# Substitutions in an antibody Fv against a Xanthomonadaceae SH3 domain-containing protein

Target sequence: MLATPVYETEVEAAYAGAINRPEPRPIAALRQGETVRVVDDAHGKDYWVCRVRKADGQTGWVPCLSLDFRAR

Starting Fv: VH: QVQLVQSGAEVKKPGSSVKVSCKAFGGDFSYLYISWVRQAPGQGLEWMGRINVLFDLKNYAQKFQGRVTLIADKSTNTAYMELSSLRSEDTAVYYCAGPSPAGIRNRLDIWGQGTMVTVSS VL: DIQMTQSPSSLSASVGDRVTITCRASQGIRDDLAWYQQKPEKAPKSLIYAADDLASGVPSRFSGSGSGTDFTLTISSLQPEDFATYYCQQTYSRRSTFGGGTKVEIK

The site on this SH3 domain-containing protein combines a hydrophobic patch (V38, V39, W48, C50, F69), acidic residues (E10, D40, D41) and the stretch from H43 to Y47. Binder residues are labelled HC (heavy chain) or LC (light chain) and numbered sequentially along each chain; unlabelled residues belong to the target.

All structures and binding changes are computed, not measured. Each round is compared with its parent, the best design so far.

## Round 1: HC Y31I

HC Y31I produces a large decrease in predicted binding. In the parent, this CDR-H1 tyrosine packs against F69, whereas the variant has no reliable pose. Isoleucine is hydrophobic but shorter and branched, and may be unable to replace the contact between two rings.

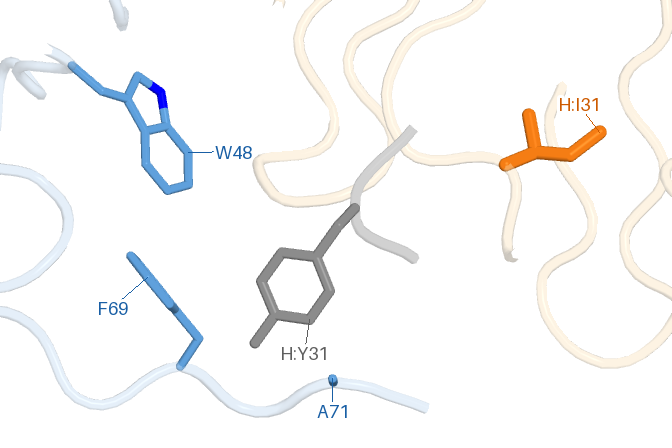
HC Y31I, overlaid on the parent's pose near W48, F69 and A71, with the old side chain gray, the new one orange and target residues blue. Here and below, any dashes link polar atoms that lie close in one sampled model; some don't hold up in repeat predictions, and the text doesn't count them.

## Round 2: HC L57F and LC R94H

With HC L57F and LC R94H in place, modelled binding is much weaker than the parent's. HC L57 rests against V39 and D40, while LC R94 forms salt bridges with E10 and D40 and a hydrogen bond to the D41 backbone. The variant cannot be placed with confidence. Either the bulkier phenylalanine or the shorter, mostly neutral histidine could be responsible.

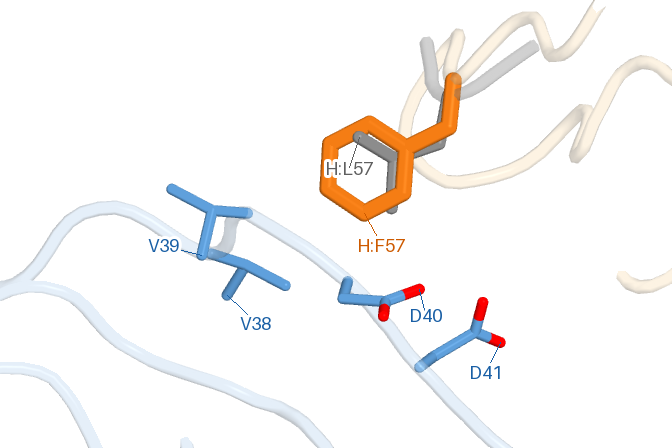
HC L57F with target V38, V39, D40 and D41.

## Round 3: HC L57F and LC D53A

Carrying HC L57F and LC D53A, the binder is predicted to fall far short of the parent. Alanine cannot form the salt bridge that LC D53 makes with K45, and the pose is again uncertain. The shared HC L57F suggests that a ring fits poorly beside V39 and D40, although neither round isolates it.

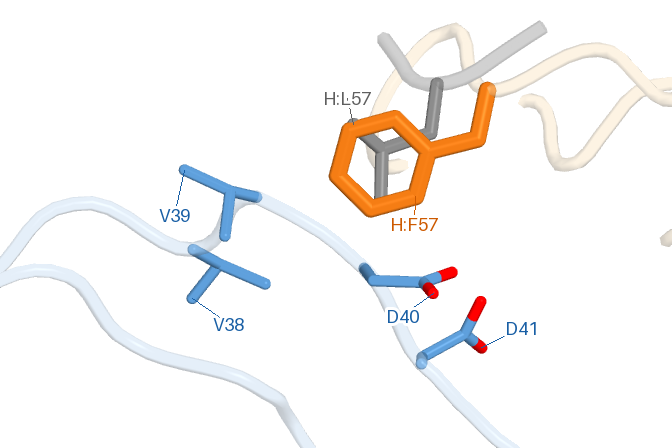
HC L57F beside target residues V38 to D41.

## Round 4: LC T91F

The computed verdict on LC T91F is essentially no change. Neither side chain at this CDR-L3 position contacts the target consistently. LC R30 gains a salt bridge with E10, without evident benefit, and the parent is retained.

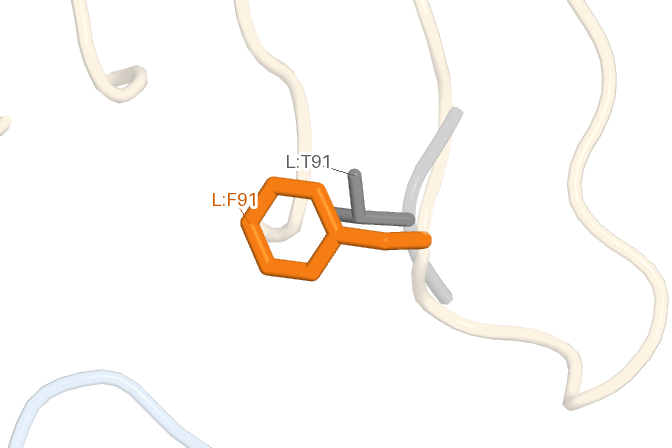
LC T91F, with no target residue close enough to show.

## Round 5: LC D53S

When LC D53S is introduced, predicted affinity holds. Serine gives up the salt bridge with K45, and HC R105 loses its packing against H43. The bridge therefore seems dispensable, perhaps because exposed charges are already well solvated, which casts further suspicion on HC L57F in round 3. The parent stays.

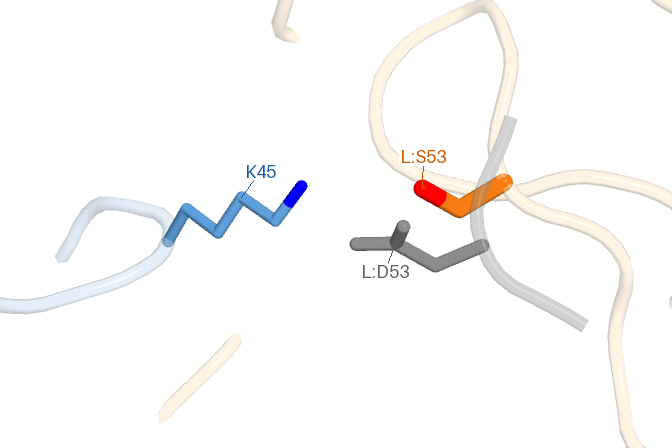
LC D53S and target K45.

## Round 6: HC Y31H and LC R30K

In the model, HC Y31H with LC R30K leaves the binder worse at binding. The parent's HC Y31 lies against F69 and its LC R30 only grazes Y47; the variant has no dependable pose. As in round 1, losing the tyrosine is a plausible cause, but the lysine's effect cannot be separated.

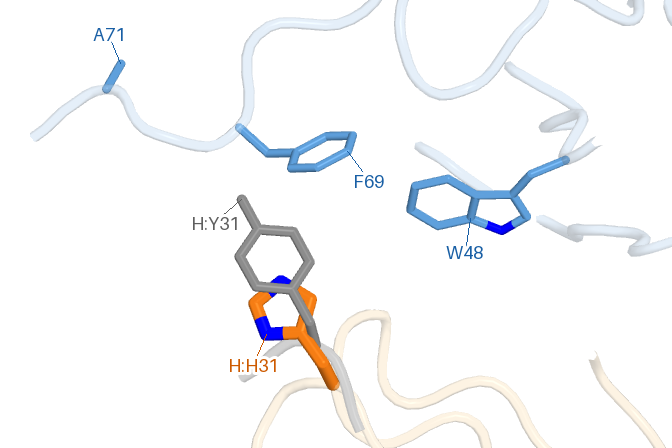
HC Y31H near target W48, F69 and A71.

## Round 7: HC P99Y

HC P99Y gives an increase in predicted binding and is carried forward. Neither residue makes a steady target contact, but the pose shifts: HC P101 now packs against W48, and HC R105 leaves H43. The gain is probably indirect, since replacing a proline frees the backbone and may let CDR-H3 settle differently.

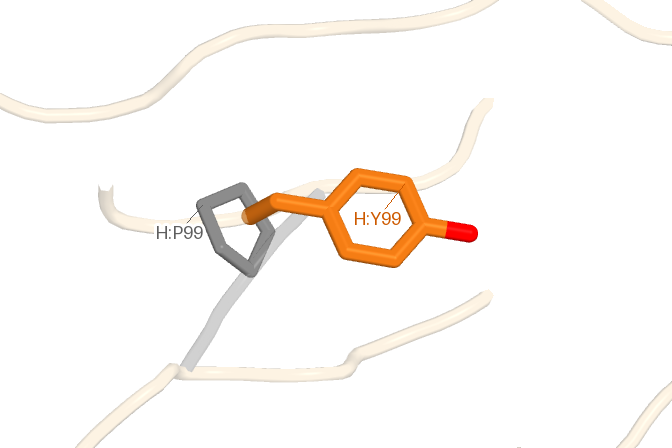
HC P99Y, with no target residue within drawing range.

## Round 8: HC A102L

With HC A102L, modelled binding is weaker than that of the new parent. The alanine has no persistent contact, whereas leucine reaches W48. An added hydrophobic contact is thus no guarantee of improvement; the larger side chain may crowd a tryptophan already engaged by other residues.

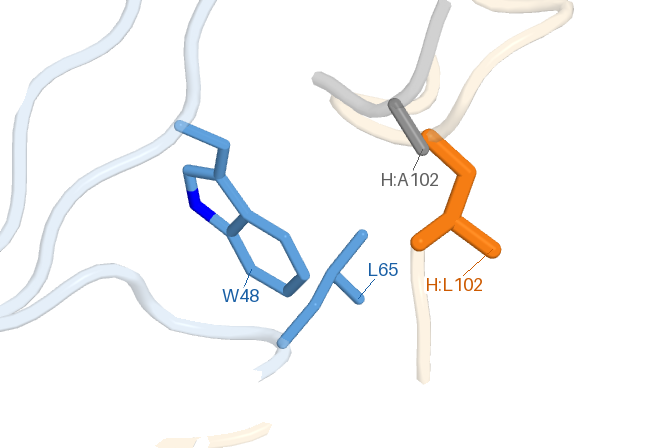
HC A102L with target W48 and L65.

## Round 9: HC F55L

The HC F55L variant is predicted to underperform the parent by a wide margin. This CDR-H2 phenylalanine sits in the hydrophobic patch, against V38, W48, C50 and F69. With leucine, no convincing pose emerges, suggesting that the patch needs the size and flat face of an aromatic ring.

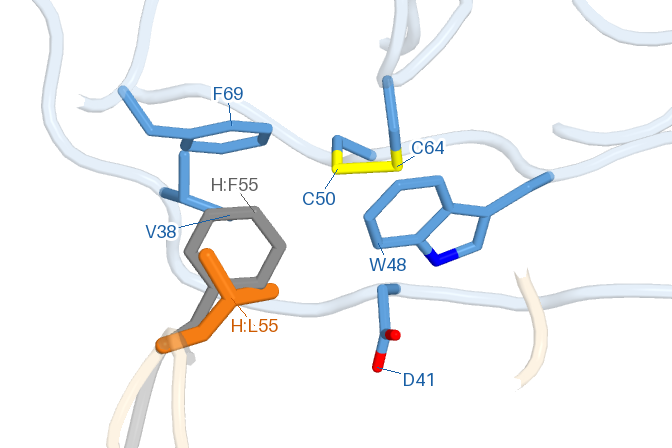
HC F55L among target V38, W48, C50 and F69.

## Round 10: LC T91F

On the parent containing HC Y99, LC T91F leaves computed binding steady. Both threonine and phenylalanine still lack a lasting target contact, consistent with the neutral result. The substitution is not adopted.

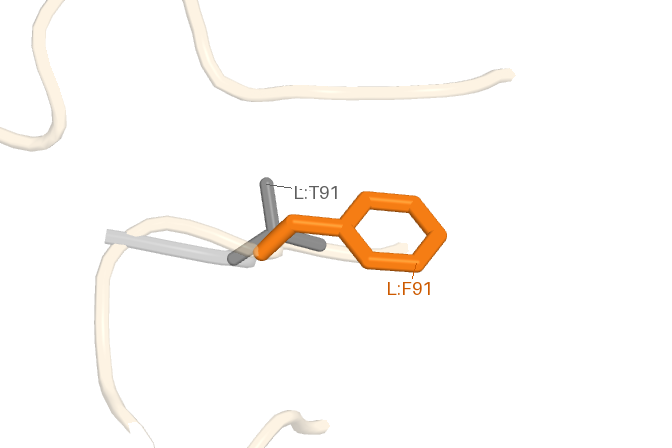
LC T91F, with no target residue near enough to appear.

## Round 11: HC N52H

When HC N52H is introduced, predicted affinity falls sharply. The asparagine hydrogen-bonds to D41, and the variant's pose is unresolved. Histidine can also donate a hydrogen bond, but its bulkier ring probably cannot offer one in the same geometry.

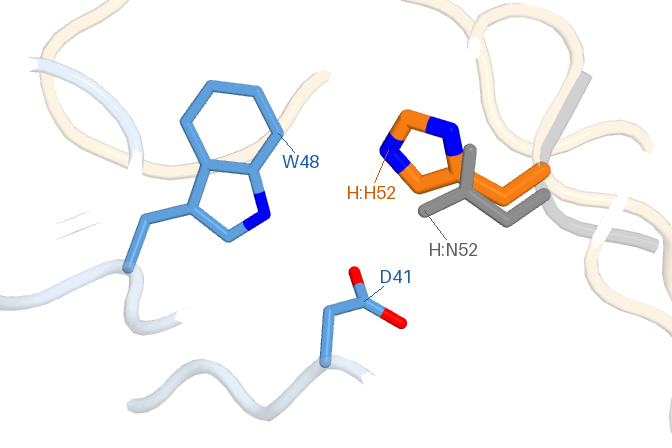
HC N52H with target D41 and W48.

## Round 12: HC L54S and HC P101Q

Together, HC L54S and HC P101Q appear to make a poorer binder in the model. Both positions still touch W48, but HC S54 loses the leucine's contact with F69 and HC Q101 loses the proline's contact with H43. Polar side chains likely cover these rings less well, though the loss cannot be assigned to either substitution.

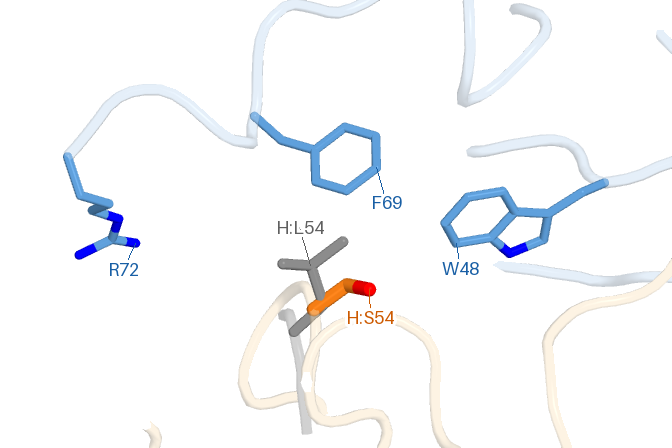
HC L54S with target W48, F69 and R72.

## Round 13: LC R94N

LC R94N brings a decrease in predicted binding. Arginine pairs with both E10 and D40 and hydrogen-bonds to the D41 backbone, while asparagine merely brushes D40 and D41. This acidic region seems to favor a long, positive side chain, a reading also compatible with round 2.

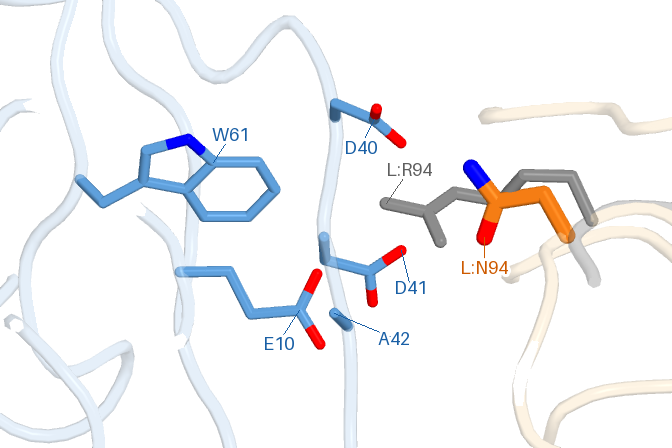
LC R94N with target E10, D40 and D41.

## Round 14: HC R105P and LC D32K

With HC R105P and LC D32K in place, modelled binding is stronger than the parent's, and both are kept. HC position 105 has no steady contact before or after. The LC aspartate also has none, but the lysine forms a salt bridge with E10 and hydrogen bonds to Y47 and the H43 backbone. LC R94 meanwhile loses its bridge to E10.

The charge reversal suits the acidic neighbor, and proline may stiffen CDR-H3. Neither is tested alone, so the gain belongs to the pair.

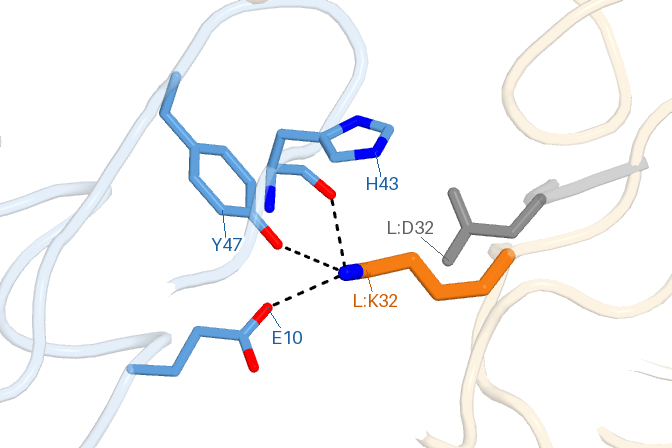
LC D32K with target E10, H43 and Y47.

## Round 15: HC A102V

With HC A102V, the binder is predicted to underperform its parent. The alanine now lies against D46 and Y47, whereas valine contacts W48 instead. Both valine and leucine reach W48 and fare worse, suggesting that this position is best kept small.

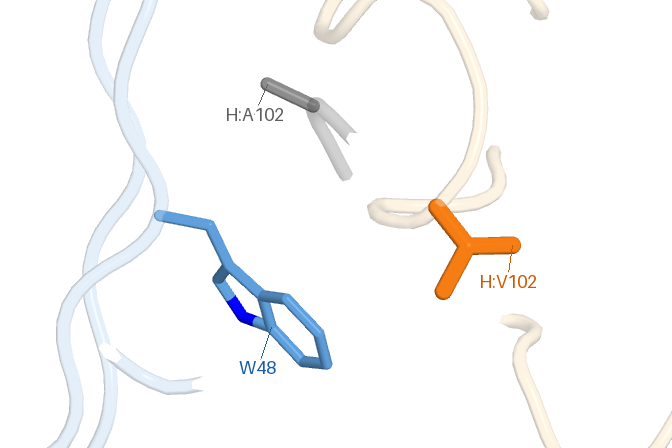
HC A102V near target W48, with the parent overlaid on the variant's pose.

## Round 16: LC D53S

The computed verdict on LC D53S in this parent is little change. The aspartate now only packs against K45, and serine hydrogen-bonds to it; HC Y99 also gains a hydrogen bond to H43. These bonds bring no clear advantage, and the aspartate is retained.

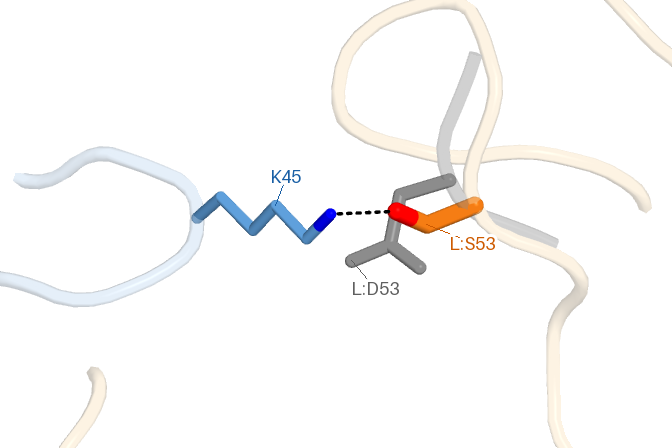
LC D53S beside target K45.

## Round 17: LC T91F

When LC T91F enters the current parent, predicted affinity rises, and the substitution is kept. Threonine has no steady contact, but phenylalanine now packs against H43. The framework residue LC Y49 also gains packing and a hydrogen bond with H43, plus a hydrogen bond to the G44 backbone. Since LC T91F is neutral in rounds 4 and 10, the round 14 pair probably brings the ring within reach of H43.

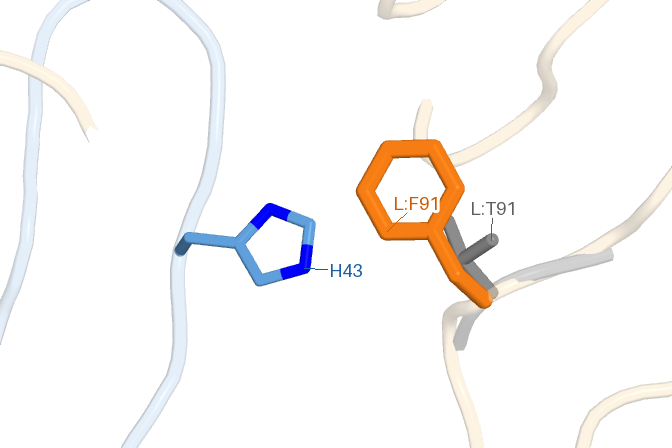
LC T91F and target H43.

## Final design

The best design carries HC P99Y, HC R105P, LC D32K and LC T91F. It is predicted to bind far better than the starting Fv, with a confidently modelled interface.

Final Fv: VH: QVQLVQSGAEVKKPGSSVKVSCKAFGGDFSYLYISWVRQAPGQGLEWMGRINVLFDLKNYAQKFQGRVTLIADKSTNTAYMELSSLRSEDTAVYYCAGYSPAGIPNRLDIWGQGTMVTVSS VL: DIQMTQSPSSLSASVGDRVTITCRASQGIRDKLAWYQQKPEKAPKSLIYAADDLASGVPSRFSGSGSGTDFTLTISSLQPEDFATYYCQQFYSRRSTFGGGTKVEIK

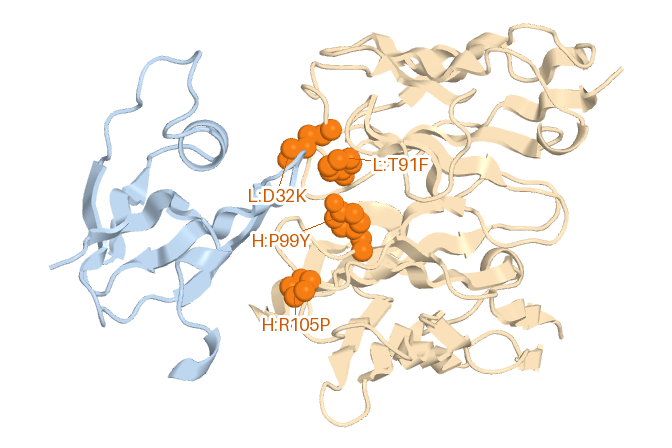
The final complex, with the target pale blue, the binder pale orange and the substituted side chains as orange spheres.

## What the predictions favor

At the hydrophobic patch, the predictions favor aromatic residues at HC 31 and HC 55, both against W48 and F69. HC L54, HC L57 and HC P101 supply nonpolar packing nearby, although they are only varied in paired substitutions.

The acidic residues favor well-placed donors and positive charges. HC Y33 and HC N52 hydrogen-bond to D41, and LC R30 and LC K32 each engage E10 and Y47. Arginine is preferred at LC 94 where tested, though it is not among the final design's steady contacts. H43 is surrounded by the aromatic rings of HC Y33, HC Y99, LC Y49 and LC F91. K45 pairs with LC D52 in the final model, while LC 53 tolerates serine.

The predictions argue against giving up the HC Y31 or HC F55 rings, replacing HC N52 with histidine, enlarging HC A102 and, less certainly, placing phenylalanine at HC 57. They also favor retesting neutral substitutions after the surrounding loops change.